The target was a DUF2384 domain-containing protein from Xanthomonadaceae.

Target sequence: MFPQITTFACRRCAAAQRRALASQWLVATEVSARLGAQPCGDGHGASELRREGKLLGVYVKHPYPSYRFPTWQFSVDGKTAEHLAEILTVLRSSGSFQREPEALRRTSGWGEVEWFMSPHALLSGATPAAVLTDDPASVPRAAQIEFKLNDR

Starting minibinder: SLKLKIELHQAFSKIIREIMRERVAEARAARAAAGEDGGSDDSEIEIIDRLSPDYQSLRTQASQLILRLAA

Computed backbone of the complex, before any changes:
Amino acid sequence: MFPQITTFACRRCAAAQRRALASQWLVATEVSARLGAQPCGDGHGASELRREGKLLGVYVKHPYPSYRFPTWQFSVDGKTAEHLAEILTVLRSSGSFQREPEALRRTSGWGEVEWFMSPHALLSGATPAAVLTDDPASVPRAAQIEFKLNDR
Amino acid sequence: SLKLKIELHQAFSKIIREIMRERVAEARAARAAAGEDGGSDDSEIEIIDRLSPDYQSLRTQASQLILRLAA
């Protein structure tokens, strides 16, 4: 089943959807184990990759401040999906509806996750997350068309 | 055709960004009236994050219209 976001008319419903999604996703220590570079530990590797724009994580406040990592960004071999870092660079630098001068330095990740999980006209109505497995090269192309052409 | 989808997408994106710019301005004004924040990075990230679902809803509606119009 490919991930998809339901759009809502109210922010309370959108917040509930965020919490439900995040509860299903990996914590930093699980990500480090999945990547195989750090068999255990405190999850510092995943946090560093997130800050570098190489992993997608969303901030959650409860039960304690932390990040959760969507599972669909990982391929069957445990590595991150092809082109992920390229896509995240586009989203963080140009993807908000208002430019943020230091988007890569500080983000909750939710805007990026929601882009990945929303149907996209340039992907024939599929979500970018679903397309990452089938036609990964089309995803950065769609992102660049959407955001970088609008910047000139 | 793909060319038509791209042109429609760019037109809707421009309109949606204009709408969201106004909503961000309203949110900034409301915050200033309520307590003052000076436009710090934390307050900007909070406003953008809070309005992100509205933005995605508009993008989804536009995508659905584009697919119908370019079908």

No experiment stands behind the structures or binding outcomes described here; all are predictions.

The first mutant, Asp49Val, was predicted to be a far worse binder than the starting design. On the binder's second helix, Asp49 had made a salt bridge and a backbone hydrogen bond with target Arg18, plus a hydrogen bond with target Ser108. With valine, the binder could not be placed reliably on the target. A branched hydrocarbon probably suited this polar site poorly.

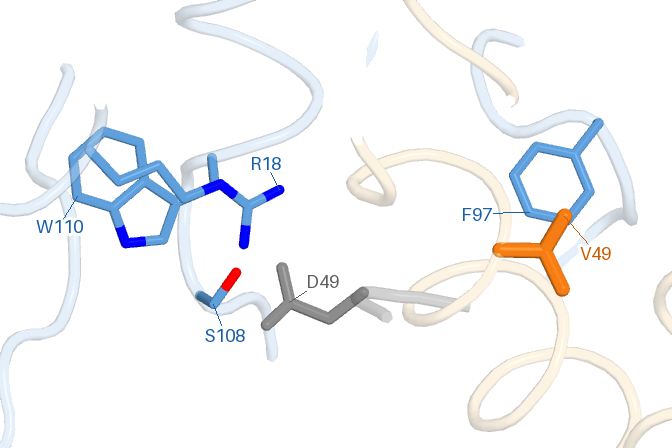
Asp49Val laid onto the earlier pose, with the old side chain gray, the new one orange, and target Arg18, Phe97, Ser108 and Trp110 blue. The close-ups each come from a single predicted structure, whose polar contacts are dashed; the text counts only contacts that most of the models share.

According to the prediction, Pro53Leu made the binder far worse at holding the target. Leucine still rested against target Ala14 and Arg18, as proline had. Elsewhere, despite some new contacts, binder Met20, Val24 and Ile48 all lost their packing against target Phe97. Proline may have shaped the second helix in a way that kept this hydrophobic cluster seated.

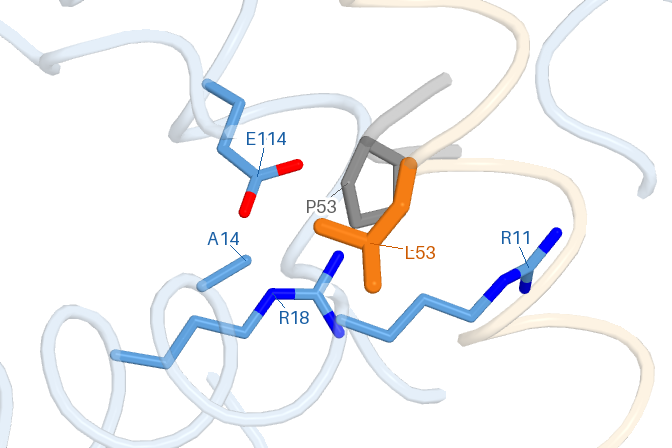
Pro53Leu with target Arg11, Ala14, Arg18 and Glu114.

With Ser52Val, the binder was expected to bind less tightly. This second-helix serine had hydrogen-bonded to target Glu114, whereas valine only pressed against Arg18, Gly111 and Glu114. Binder Pro53, Thr60 and Leu67 also lost some packing. Covering charged groups without offering a polar partner was the likely cost.

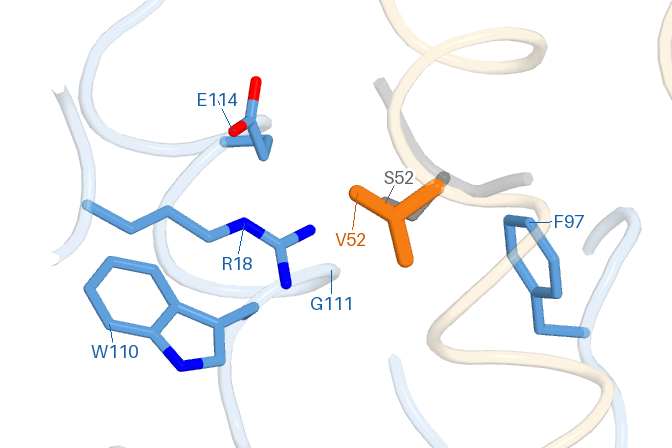
Ser52Val with target Arg18, Gly111 and Glu114.

Asp42Glu left predicted binding essentially untouched. Neither acid, early in the second helix, held a steady contact with the target in this comparison, so the extra length apparently offered nothing. The starting design remained the current lead.

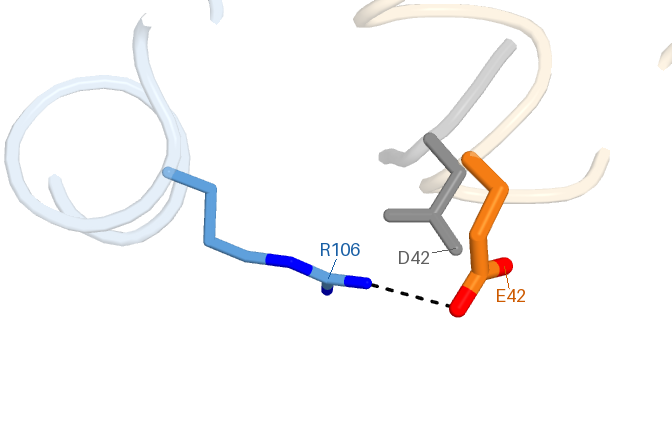
Asp42Glu with target Arg106.

The next substitution was Tyr55Leu, and the computed outcome was a decline. From the second helix, tyrosine had lain against target Phe97, while leucine only grazed Ser96. The binder shifted, losing its Asp49 salt bridge to target Arg18 and its Thr60 contact with target Thr7. That shift may have mattered more than the missing ring itself.

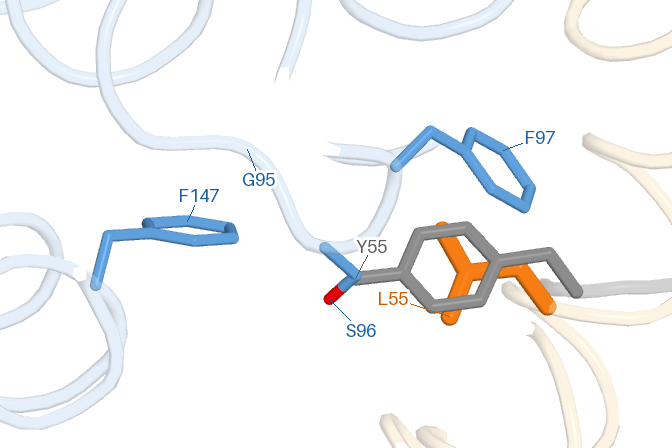
Tyr55Leu with target Gly95, Ser96, Phe97 and Phe147.

The modelled consequence of Asp41Glu was strengthened binding. Near the start of the second helix, aspartate had found no lasting partner. Glutamate lay along target Leu104, Arg105 and Arg106, hydrogen-bonded to the backbone of both arginines and formed a salt bridge with Arg106. One more methylene apparently brought the carboxylate within reach of this basic loop. The mutant became the current lead.

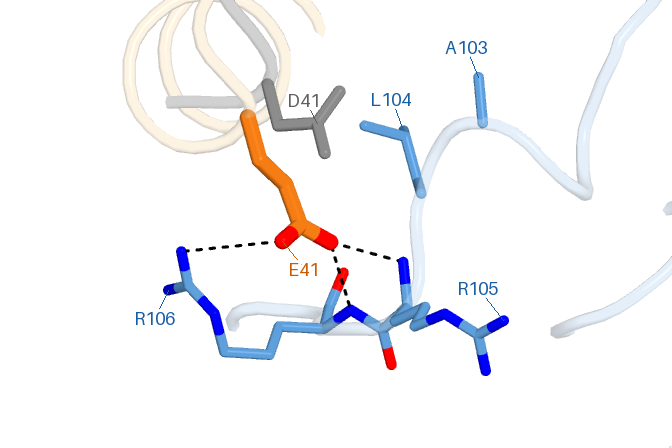
Asp41Glu with target Leu104, Arg105 and Arg106.

Gly38Val/Gln56Thr was predicted to be a better binder than the current lead and replaced it. Binder loop position 38 made no stable target contact before or after. On the second helix, Gln56 had packed against target Glu114, while threonine just brushed Ile5, Thr7, Glu114 and Ser118. Elsewhere, binder Gln10 met target Ile145, and binder Ser52 and Tyr55 gained hydrogen bonds to target Arg18 and Glu146, respectively. Binder Arg21 also no longer sat near the like charge of target Arg99. The benefit may have been indirect, and neither substitution could be credited alone.

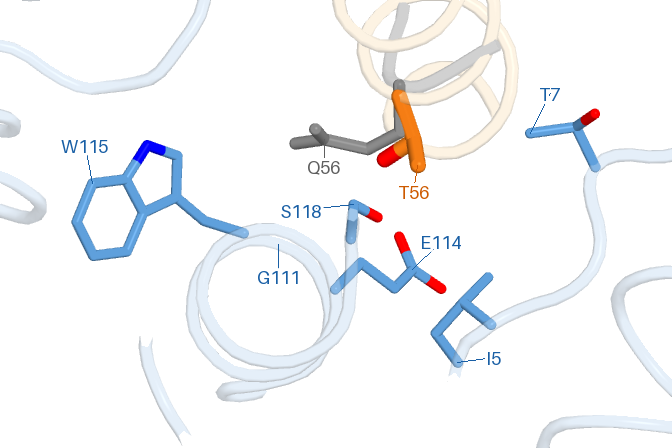
Gln56Thr with target Ile5, Thr7, Glu114 and Ser118.

By the prediction, His9Thr made the binder better at holding the target, and it was carried forward. On the first helix, histidine had touched target His120, Leu122 and Glu146, and threonine kept the latter two. Binder Gln10, Ser13 and Tyr55 gained hydrogen bonds to the target backbone at Ile145, Glu146 and Gly95, respectively, although binder Tyr55 and Arg59 gave up other contacts. The smaller side chain plausibly let the helix settle closer.

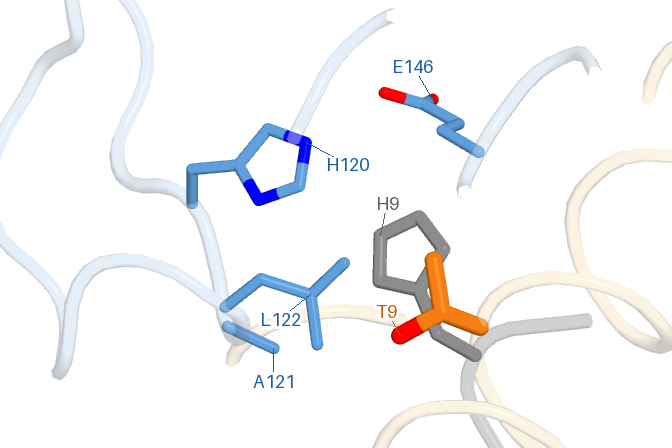
His9Thr with target His120, Leu122 and Glu146.

With the reversion Glu41Asp, the binder was expected to bind about as tightly. Aspartate lost the hydrogen bonds to the target loop's backbone but kept the Leu104 contact and the Arg106 salt bridge. In this background the shorter acid could reach the loop, which may explain why length mattered less than before. Binder Asp49 also lost its salt bridge to target Arg18 without evident cost. The current lead kept Glu41.

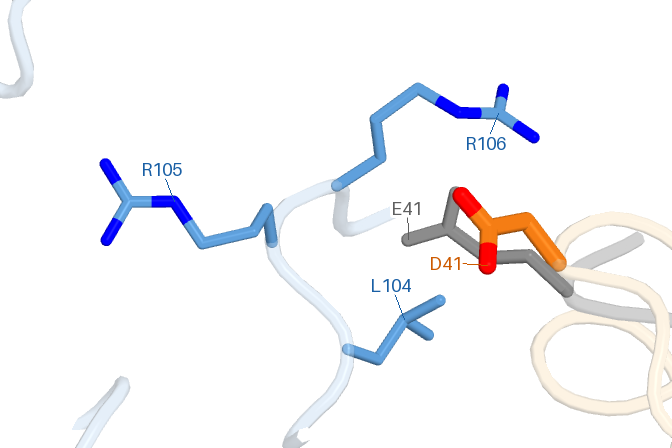
Glu41Asp with target Leu104, Arg105 and Arg106.

When Ile48Glu was made, computed binding stayed much the same. This second-helix isoleucine had contacted target Phe97 and Gln98, and glutamate retained only Gln98. New contacts from binder Glu44 to target Gln98 and from binder Arg50 to target Arg11 may have compensated. The substitution was not kept.

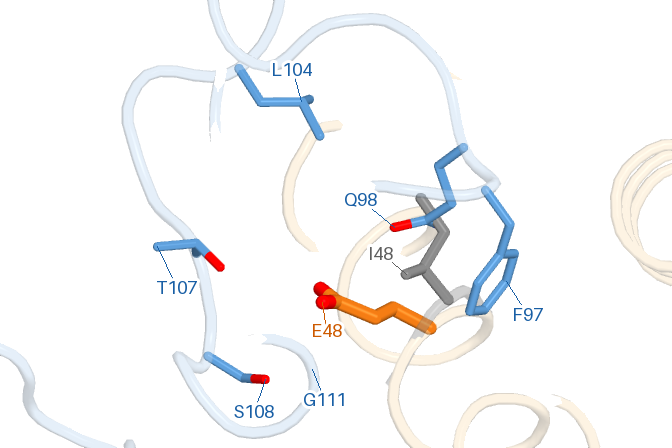
Ile48Glu with target Phe97, Gln98 and Leu104.

Another mutant carried Asp54Ile, and the predicted outcome was no real change. In the current lead, this second-helix aspartate only skimmed target Arg11, despite their salt bridge in the starting design. Isoleucine made no steady contact, so there seemed little to lose or gain, and Asp54 stayed.

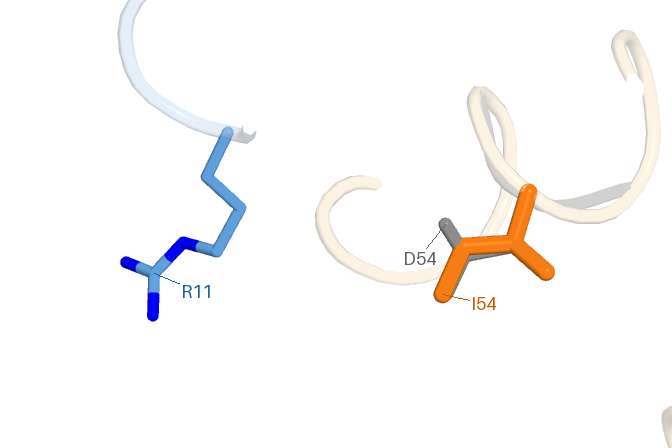
Asp54Ile with target Arg11.

The expected consequence of Ile48Leu/Tyr55Ala was preserved binding. Both new side chains still touched target Phe97, but position 48 lost target Gln98 and position 55 lost its hydrogen bond to target Gly95. Binder Arg17 gained hydrogen bonds to the target backbone at Ser94 and Gly95, and binder Arg21 gained one to target Gln98, perhaps offsetting the losses. Tyrosine was thus dispensable in this setting, though the pair was not adopted.

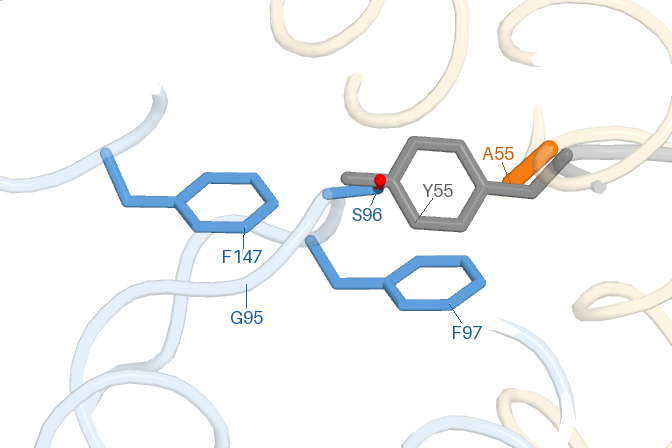
Tyr55Ala with target Gly95, Ser96, Phe97 and Phe147.

Arg17Leu was predicted to be a neutral change. On the first helix, arginine had leaned on target Phe147, and leucine reached Phe97 and Asn150 as well. A hydrophobic side chain was a reasonable match for the two rings, but the wider contact did not displace the current lead.

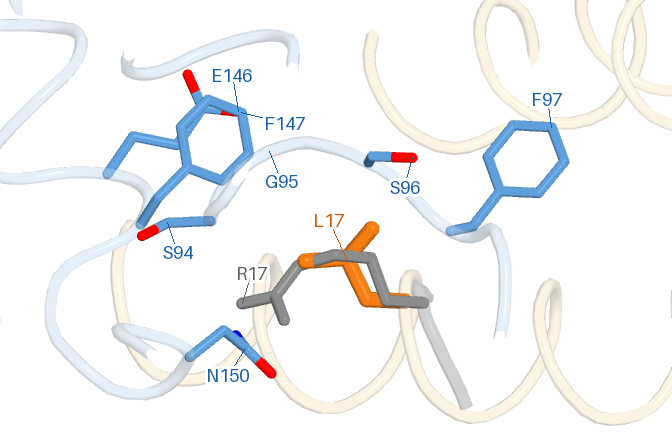
Arg17Leu with target Phe97, Phe147 and Asn150.

According to the prediction, Arg17Phe made the binder no better or worse at holding the target, and Arg17 stayed. The ring kept the contact with target Phe147 and spread over Gly95, Ser96, Phe97 and Asn150. Meanwhile, binder Asp49 lost its bonds to target Arg18 and binder Leu51 left target Phe97, so gains on one helix may have been cancelled on the other.

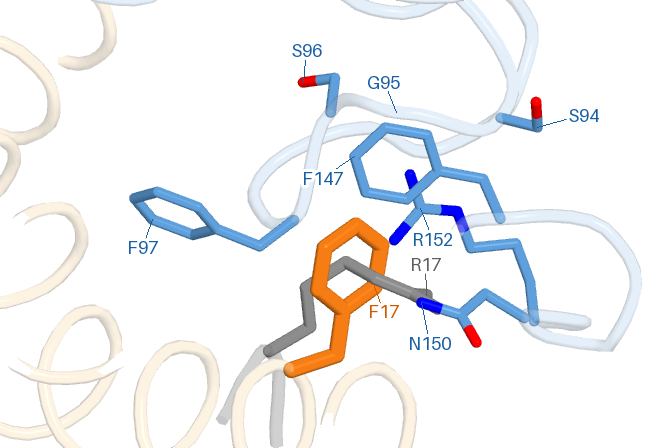
Arg17Phe with target Gly95, Ser96, Phe97, Phe147 and Asn150.

With Gln10Val/Ser63Ala, the binder was expected to hold on about as tightly. Gln10 on the first helix and Ser63 on the second had hydrogen-bonded to the target backbone at Ile145 and Pro119, respectively. Valine packed against target Ile145 and Leu149 and bonded through its own backbone to Asn150, while alanine made only glancing contact with target Pro119 and Ala121. Their separate effects were unresolved, and neither was kept.

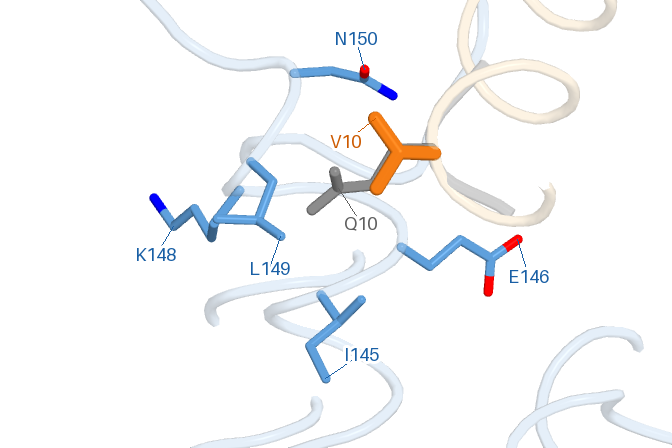
Gln10Val with target Ile145, Leu149 and Asn150.

Arg21Ile left modelled binding about where it was. This first-helix position exchanged packing against target Phe97 for Gln98. Binder Gln10, Ser13 and Arg17 picked up contacts too, and the contacts alone did not explain why no benefit followed.

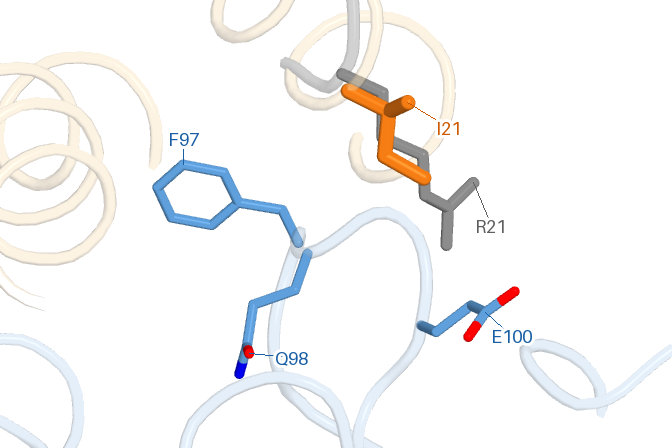
Arg21Ile with target Phe97, Gln98 and Glu100.

The best design carried His9Thr/Gly38Val/Asp41Glu/Gln56Thr. It was predicted to bind far better than the starting design, with a confidently modelled interface.

Final sequence: SLKLKIELTQAFSKIIREIMRERVAEARAARAAAGEDVGSEDSEIEIIDRLSPDYTSLRTQASQLILRLAA

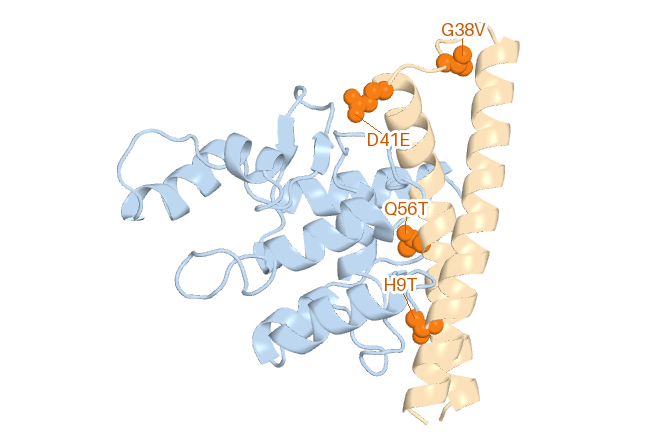
The final complex, with the target pale blue, the binder pale orange and the side chains that differ from the start as orange spheres.

Overall, the predictions favored a polar center on the binder's second helix: Asp49 facing target Arg18 and Ser108, a small hydroxyl at Ser52 bonding to target Arg18 and Glu114, and Pro53 against target Ala14 and Arg18. Valine at 49 and leucine at 53 were the clearest things to avoid, followed by valine at 52. The Asp49 salt bridge disappeared in some neutral mutants, so it was probably not that residue's whole contribution.

On the flanks, the predictions favored a compact threonine at binder position 9, beside target Leu122 and Glu146, and an acid at position 41 that reached target Arg106, which glutamate did more consistently than aspartate. Val38 and Thr56 were supported only as a pair, with Thr56 hydrogen-bonding to target Glu114 in the final model. The salt bridge from binder Arg59 to target Glu146 and the packing of binder Ile66 and Leu67 against target Ala121 were also present, but never tested directly.

Target Phe97 was covered by a largely hydrophobic group that included binder Met20, Val24, Ile48, Leu51 and Tyr55. The predictions favored keeping this group seated, while allowing some freedom in its members: position 48 accepted glutamate, and position 55 fared poorly as leucine but tolerated alanine alongside Ile48Leu in a later background. Hydrophobic substitutions at binder positions 17, 21 and 54 brought no predicted gain.